Q: The target is a GAF domain-containing protein from Robbsia andropogonis, possibly one domain of it: MERFGEALTHVRSLAPTLNTAGVIPLVVENIGQCLNLRNGFLLLLNTKENVYAAKVTYGEGVRDHLVDLRFNAGFEDNIFHQALGSRNPTFFQDIRADSFVHRVPEWYKTAFPTARSIVFVPVHLNDRCIALFCGTWGAIAASRPLLHGESQSVKALADEISRSLERSIRR

The starting binder is this nanobody: DVQLVESGGGVVQPGGSLRLSCVASGYTRFLYRMGWYRQAPGKEREKVAHIDIFGRTDYADSAKGRFTISRDESKNTVYLQMNSLRPEDTAAYYCRAYLVVKQVYYWGQGTLVTVSS

Backbone model:
Amino acid sequence: MERFGEALTHVRSLAPTLNTAGVIPLVVENIGQCLNLRNGFLLLLNTKENVYAAKVTYGEGVRDHLVDLRFNAGFEDNIFHQALGSRNPTFFQDIRADSFVHRVPEWYKTAFPTARSIVFVPVHLNDRCIALFCGTWGAIAASRPLLHGESQSVKALADEISRSLERSIRR
Amino acid sequence: DVQLVESGGGVVQPGGSLRLSCVASGYTRFLYRMGWYRQAPGKEREKVAHIDIFGRTDYADSAKGRFTISRDESKNTVYLQMNSLRPEDTAAYYCRAYLVVKQVYYWGQGTLVTVSS
Repeated sequence: MERFGEALTHVRSLAPTLNTAGVIPLVVENIGQCLNLRNGFLLLLNTKENVYAAKVTYGEGVRDHLVDLRFNAGFEDNIFHQALGSRNPTFFQDIRADSFVHRVPEWYKTAFPTARSIVFVPVHLNDRCIALFCGTWGAIAASRPLLHGESQSVKALADEISRSLERSIRR
Repeated sequence: DVQLVESGGGVVQPGGSLRLSCVASGYTRFLYRMGWYRQAPGKEREKVAHIDIFGRTDYADSAKGRFTISRDESKNTVYLQMNSLRPEDTAAYYCRAYLVVKQVYYWGQGTLVTVSS
């Protein structure tokens, strides 16, 4: 976990020099590299439209799908809404398994037809999930579940987004 | 604003070696994923090797075992050590870097490698 410690130190040293628009891609890139993800995206809550929509991506080719990576914040029985209900990262080892396949939205399957393992990392401000990171290792399922220390580390990285927002509000 | 300048290309015999360098200037502390691509005449540009901020590398099948990518952060430089060169390695070699805070890629202008007897 030396990698996660280095990433957190790096992000914390740079984040105060950036506005939130710069902090978000910095955090997303560090999460992706620390977990060795193939692809990912961060959804931001648009409160006027009540929609989570992707604004920042990780990995090659994801931006080509950007306008399609969105969902209504109203409840649906799928893995994205399940992740919104958690304050901690959520990990699915294989979303193509029969137990999960019906709970994966079609917009996700279209953009990432071969994805197996998925990690979600929610970001909260004042008890509201204001952002949700979704990452995948692609067609090769993760060989093991995410370790507790890894989950805590990516949560700490994602919380730097909340800290950035708190800094701008207090101004 | 990022500039990438490649060097180290040239003419070499089959079996020979070359070391390419890519020097970055500008917003270098936000340059994450860096790598090398190549384009042979009449072919599409293809990945050769990538290196991330943690030193983890990724190679195209054609490069594995022969090429080594490395990074010197103190000099803002990425290297490609090319060994056991073959005529099919003849191409223009380009450096690419990802500027994370703007989510854009920057390219160098390329350096030519010719492998011929």

Where do they meet?

A: Mainly on a helical face of the target that includes Arg3, His10, Leu14, Leu26, Glu29, Asn30 and Gln33, with Leu18 and Asn36 in loops. Numbering is sequential along each chain, not by an antibody scheme. All structures and binding effects here come from computation rather than measurement.

Q: Each candidate mutates the incumbent, the best binder so far. What does I53Y in CDR2 do?

A: Predicted affinity is essentially unchanged. Tyrosine keeps isoleucine's contact with target His10 and its backbone hydrogen bond to Gln33. It adds a hydrogen bond to His10, but the starting design remains the incumbent.

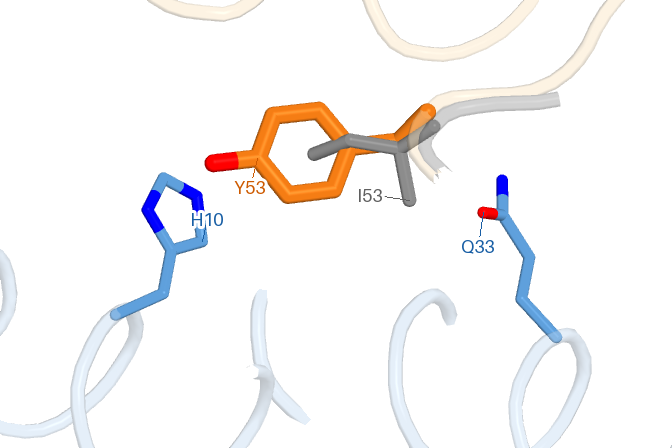
I53Y beside target His10 and Gln33, with the old side chain gray, the new one orange and target residues blue. In every panel, a dashed line is a polar contact in that particular model; the description keeps to bonds found in a majority of the models.

Q: What about R33I in CDR1?

A: Computed binding goes down sharply. Binder Arg33 forms a salt bridge with target Glu29, which isoleucine cannot do. The model finds no reliable placement for this candidate.

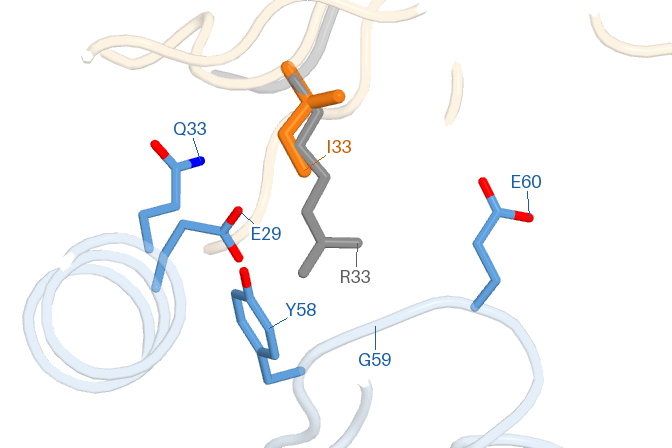
R33I laid onto the incumbent's pose, near target Glu29 and Gln33.

Q: And Y98K in CDR3?

A: Predicted affinity falls steeply. Binder Tyr98 rests against target Glu29. Lysine might seem a natural partner for that acid, but the complex becomes too uncertain for contacts to explain the loss.

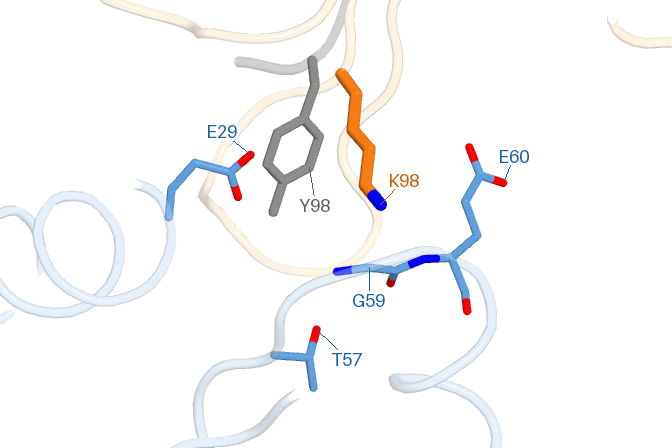
Y98K laid onto the incumbent's pose, near target Glu29 and Glu60.

Q: Suppose I53Y comes together with D52N?

A: Computed binding goes up, and this becomes the incumbent. Binder Asn52 lies against target Gln33 as aspartate did, Tyr53 hydrogen-bonds to His10, and binder Arg56 no longer sits near the like charge of target Arg3. Since I53Y alone is neutral, the gain probably comes from the uncharged amide at 52, alone or in combination with the tyrosine.

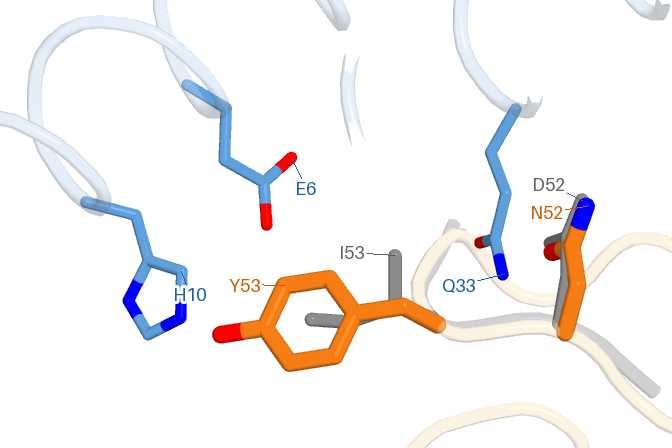
D52N and I53Y with target Glu6, His10 and Gln33.

Q: How does N52S compare?

A: It is less likely to bind, by the model. The shorter serine only grazes target Gln33, and binder Arg56 is again close to target Arg3. Asparagine's reach seems useful, and it stays.

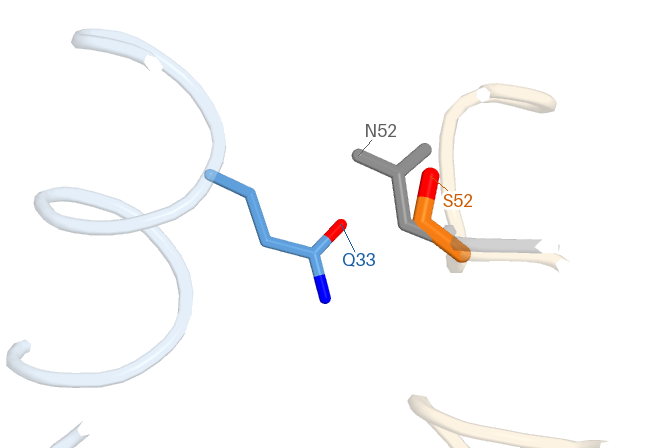
N52S beside target Gln33.

Q: What happens with Y32S in CDR1 and V100Y in CDR3?

A: Predicted affinity falls a long way. Binder Tyr32 hydrogen-bonds to target His10 and Asn30 and touches Leu26, Glu29 and Gln33; serine reaches only Glu29. Tyr100 keeps valine's contacts with target Pro25, Leu26 and Glu29. Losing the ring at 32 is the likelier cause, though the pair isn't separated.

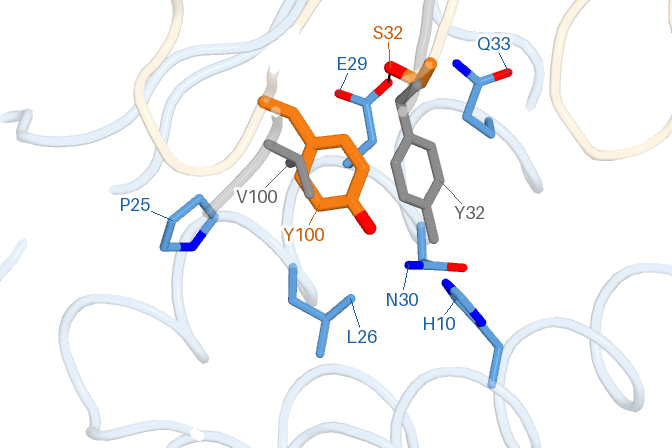
Y32S and V100Y with target His10, Pro25, Leu26, Glu29 and Asn30.

Q: How does R33S fare?

A: Computed binding goes far down. The salt bridge to target Glu29 disappears, leaving serine with a marginal contact. Like isoleucine, it lacks the length and charge that appear to matter here.

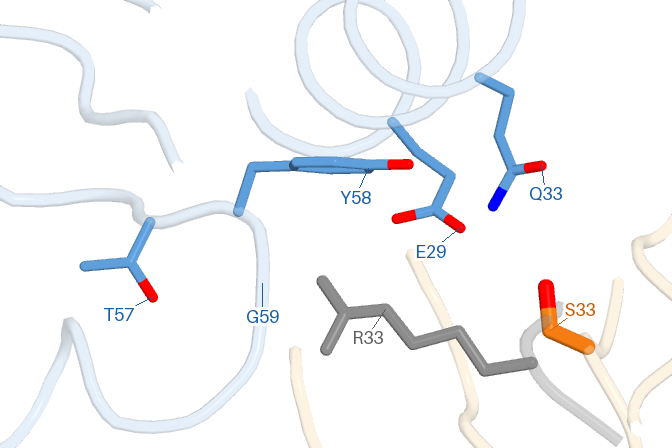
R33S near target Glu29 and Gln33.

Q: What does L99D in CDR3 do?

A: Predicted affinity rises, making this the incumbent. Neither leucine nor aspartate touches the target consistently. Elsewhere, the binder's framework Lys75 gains a salt bridge with target Glu6, while Val100 and Gln103 lose touch with target Pro25. The effect may be indirect, through the loop's shape or the binder's charge; the contacts don't settle it.

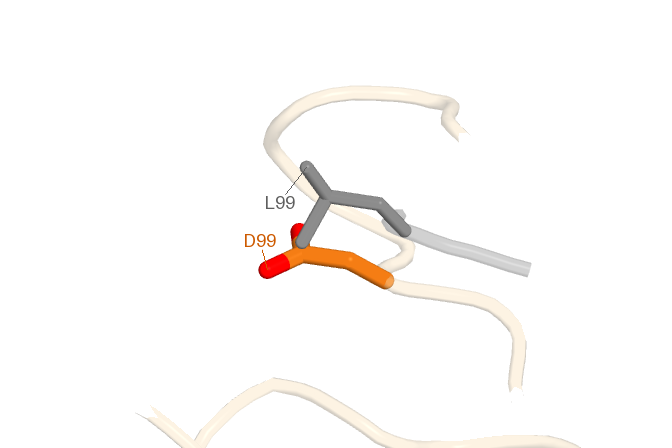
L99D, with no target residue close enough to be drawn.

Q: And F30K in CDR1 with Y53L?

A: The model makes this much less likely to bind. Binder Phe30 sits against target Leu14 and Leu18, a greasy patch that the charged lysine fails to engage. Leu53 keeps the backbone bond to target Gln33 but loses His10. Either loss could contribute.

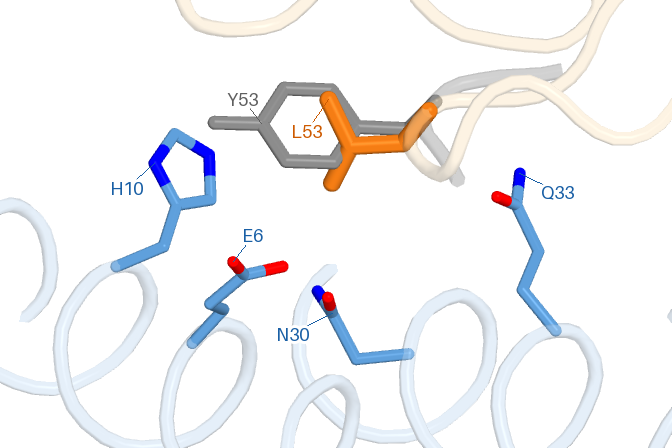
Y53L with target Glu6, His10, Asn30 and Gln33.

Q: What about R56A in CDR2 with V100I?

A: There is a large fall in predicted affinity. Binder Arg56 lies along target Asn36 and hydrogen-bonds to its backbone, whereas alanine makes no lasting contact. Ile100 meets target Leu26 and Glu29 just as valine does. That points toward the arginine, without isolating it.

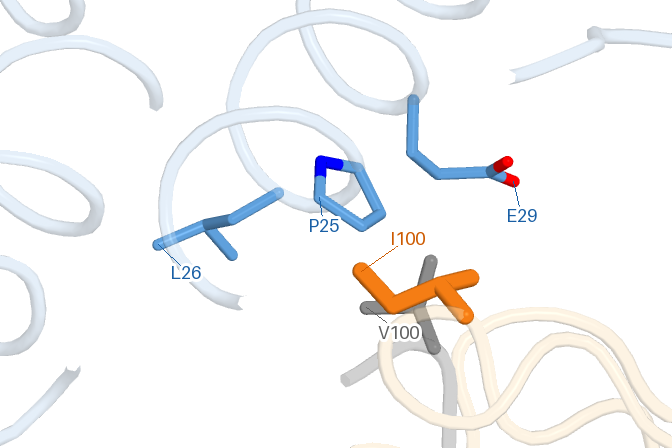
V100I with target Pro25, Leu26 and Glu29.

Q: How do F30L and F54Q do together?

A: Computed binding goes down heavily. Leu30 only brushes target Leu14 and misses Leu18. In CDR2, binder Phe54 spans target Arg3, Glu6, Ala7, Gln33 and Cys34; glutamine hydrogen-bonds to Glu6 and the Arg3 backbone but gives up the rest. The new polar bonds apparently cannot make up for both missing rings.

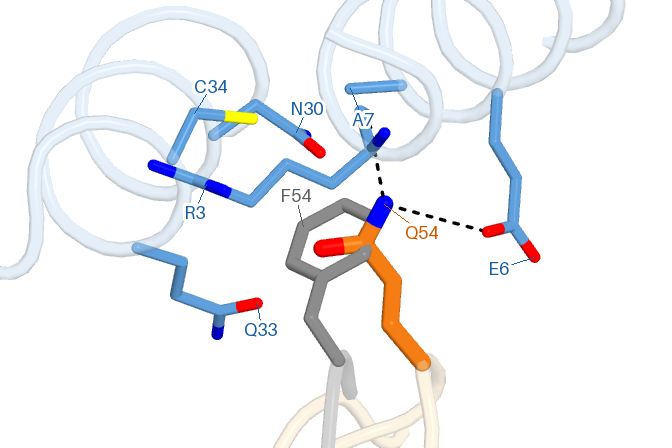
F54Q with target Arg3, Glu6, Ala7, Gln33 and Cys34.

Q: What does Y32L do on its own?

A: Predicted affinity falls sharply. Leucine still touches target His10 and Glu29 and keeps the backbone bond to Gln33. However, it loses Leu26 and tyrosine's hydrogen bonds to His10 and Asn30, so hydrophobic bulk alone seems insufficient.

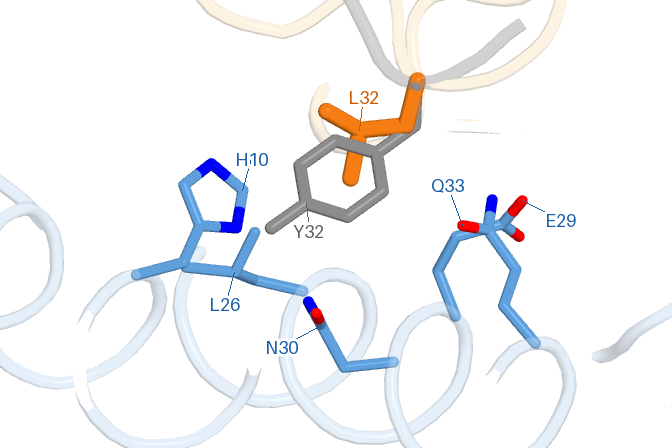
Y32L with target His10, Leu26, Glu29, Asn30 and Gln33.

Q: And R33H?

A: This candidate is far less likely to bind, by the model. Histidine hydrogen-bonds to target Glu29 and touches Gln33, but it is shorter than arginine and mostly neutral. A hydrogen bond looks like a poor substitute for the salt bridge.

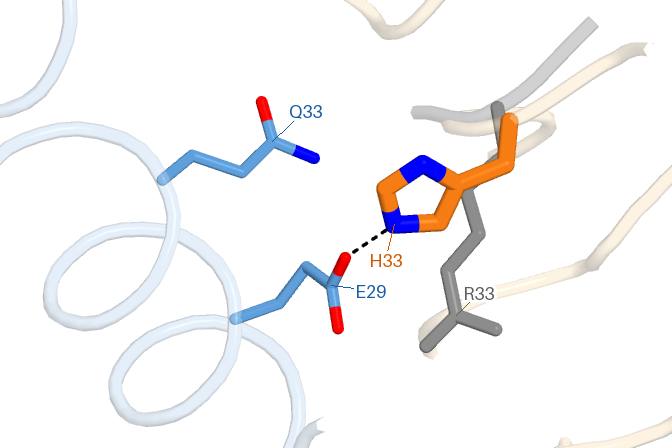
R33H with target Glu29 and Gln33.

Q: What comes of F54A with R56S?

A: Computed binding goes down by a wide margin. Neither small side chain keeps hold of the target, so the CDR2 contacts around target Arg3, Ala7, Cys34 and Asn36 vanish together. Each mutation's share is unknown.

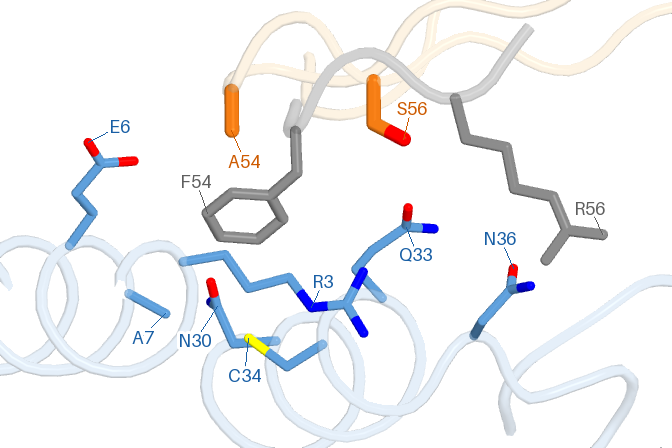
F54A and R56S with target Arg3, Ala7, Cys34 and Asn36.

Q: How about F30Y with Y53I?

A: Predicted affinity falls considerably. Tyr30 covers target Leu14 and Leu18 as phenylalanine does, while Ile53 loses His10 and only skims Asn30 and Gln33. Although I53Y was neutral in the starting design, the tyrosine may matter in this incumbent. Alternatively, a hydroxyl at 30 may sit badly among leucines.

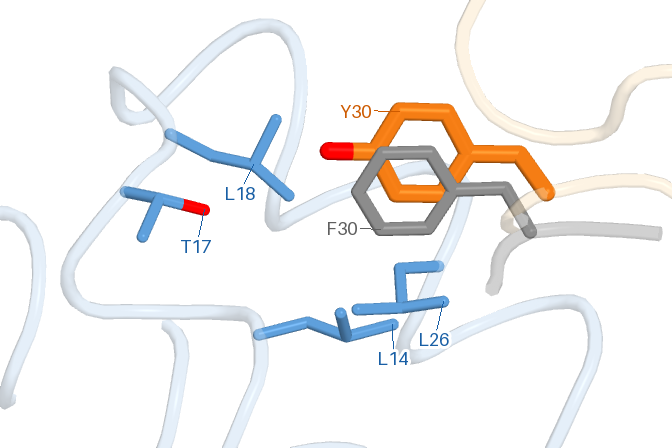
F30Y with target Leu14, Thr17, Leu18 and Leu26.

Q: And Y32Q with F54Q?

A: By the model, binding becomes much less likely. Gln32 keeps a hydrogen bond to target His10 and contact with Glu29, but loses Leu26 and Asn30. Gln54 bonds to target Glu6 and the Arg3 backbone while leaving Ala7, Gln33 and Cys34. Flexible amides probably cover this face less well than broad rings.

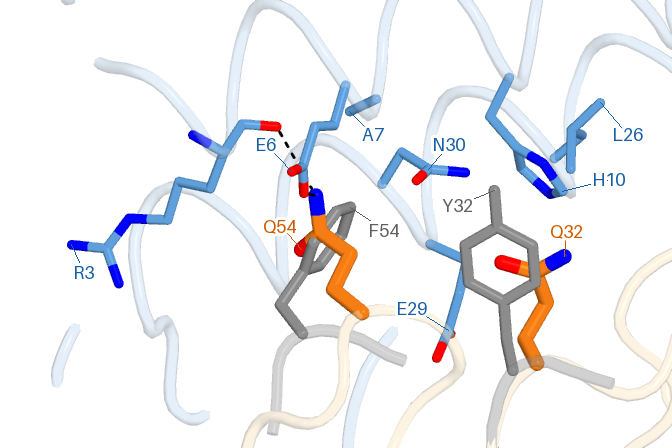
Y32Q and F54Q with target Arg3, Glu6, Ala7, His10, Glu29 and Asn30.

Q: What is the effect of Y32H?

A: Computed binding goes down steeply. Histidine hydrogen-bonds to target His10 and touches Glu29, yet misses Leu26 and Asn30. Together with the other substitutions here, this suggests the position needs tyrosine's full length and polar tip.

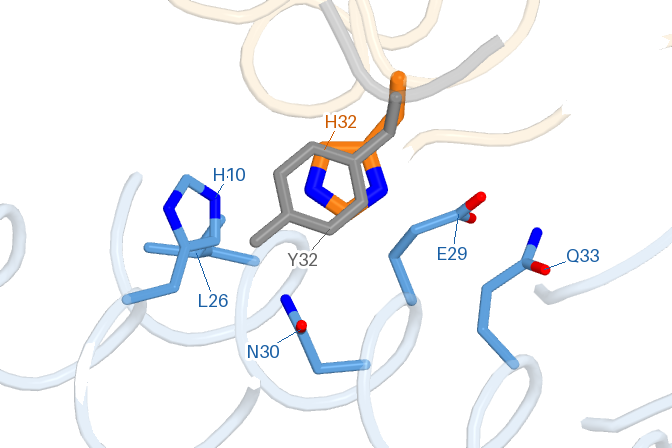
Y32H with target His10, Leu26, Glu29 and Asn30.

Q: What about R33Y with Y53H?

A: Predicted affinity falls greatly. Tyr33 trades the salt bridge for hydrogen bonds to target Glu29 and Gln33, and His53 leaves His10 for Leu14. The whole binder shifts, pulling its Tyr32 off His10 too. The loss fits the other replacements of binder Arg33, though Y53H may contribute.

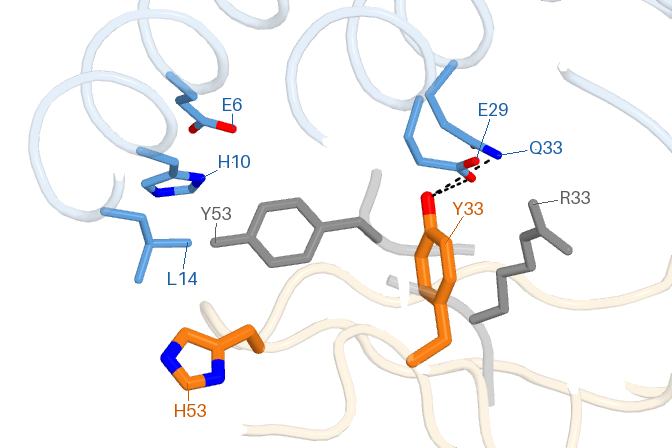
R33Y and Y53H with target His10, Leu14, Glu29 and Gln33.

Q: Which design is best overall?

A: The incumbent carrying D52N, I53Y and L99D. Its predicted affinity is far above the starting design's, and its interface is modelled with confidence. Its sequence is: DVQLVESGGGVVQPGGSLRLSCVASGYTRFLYRMGWYRQAPGKEREKVAHINYFGRTDYADSAKGRFTISRDESKNTVYLQMNSLRPEDTAAYYCRAYDVVKQVYYWGQGTLVTVSS

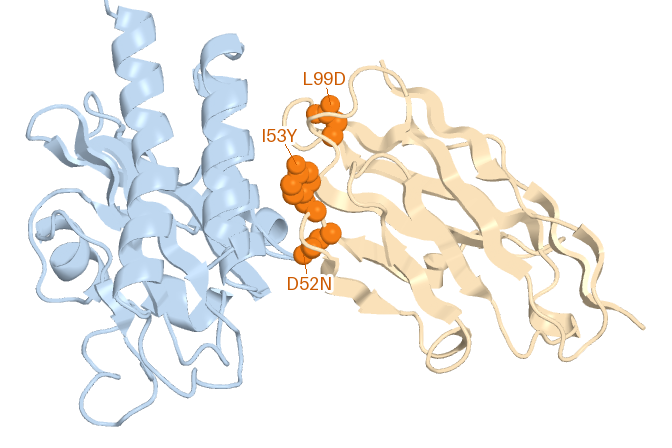
The final complex, target pale blue and binder pale orange, with side chains that differ from the start as orange spheres.

Q: So what does this target want from a binder?

A: The predictions favor an aromatic surface anchored by a salt bridge. The clearest preferences are binder Tyr32, reaching target His10, Leu26 and Asn30, and binder Arg33, paired with target Glu29. Every replacement tried at either position lowers computed binding greatly.

Evidence from paired mutations favors binder Phe30 on target Leu14 and Leu18, Tyr53 at His10, Phe54 across Arg3, Ala7 and Cys34, and a long Arg56 at Asn36. Binder position 52 does best with asparagine beside target Gln33, and 99 prefers aspartate to leucine despite making no steady contact. The binder's Val100 and Val101 supply hydrophobic contact with target Leu26.

The predictions argue against shrinking the interface rings, trading them for flexible polar side chains, putting lysine at binder position 98, or giving up the positive charge that faces target Glu29.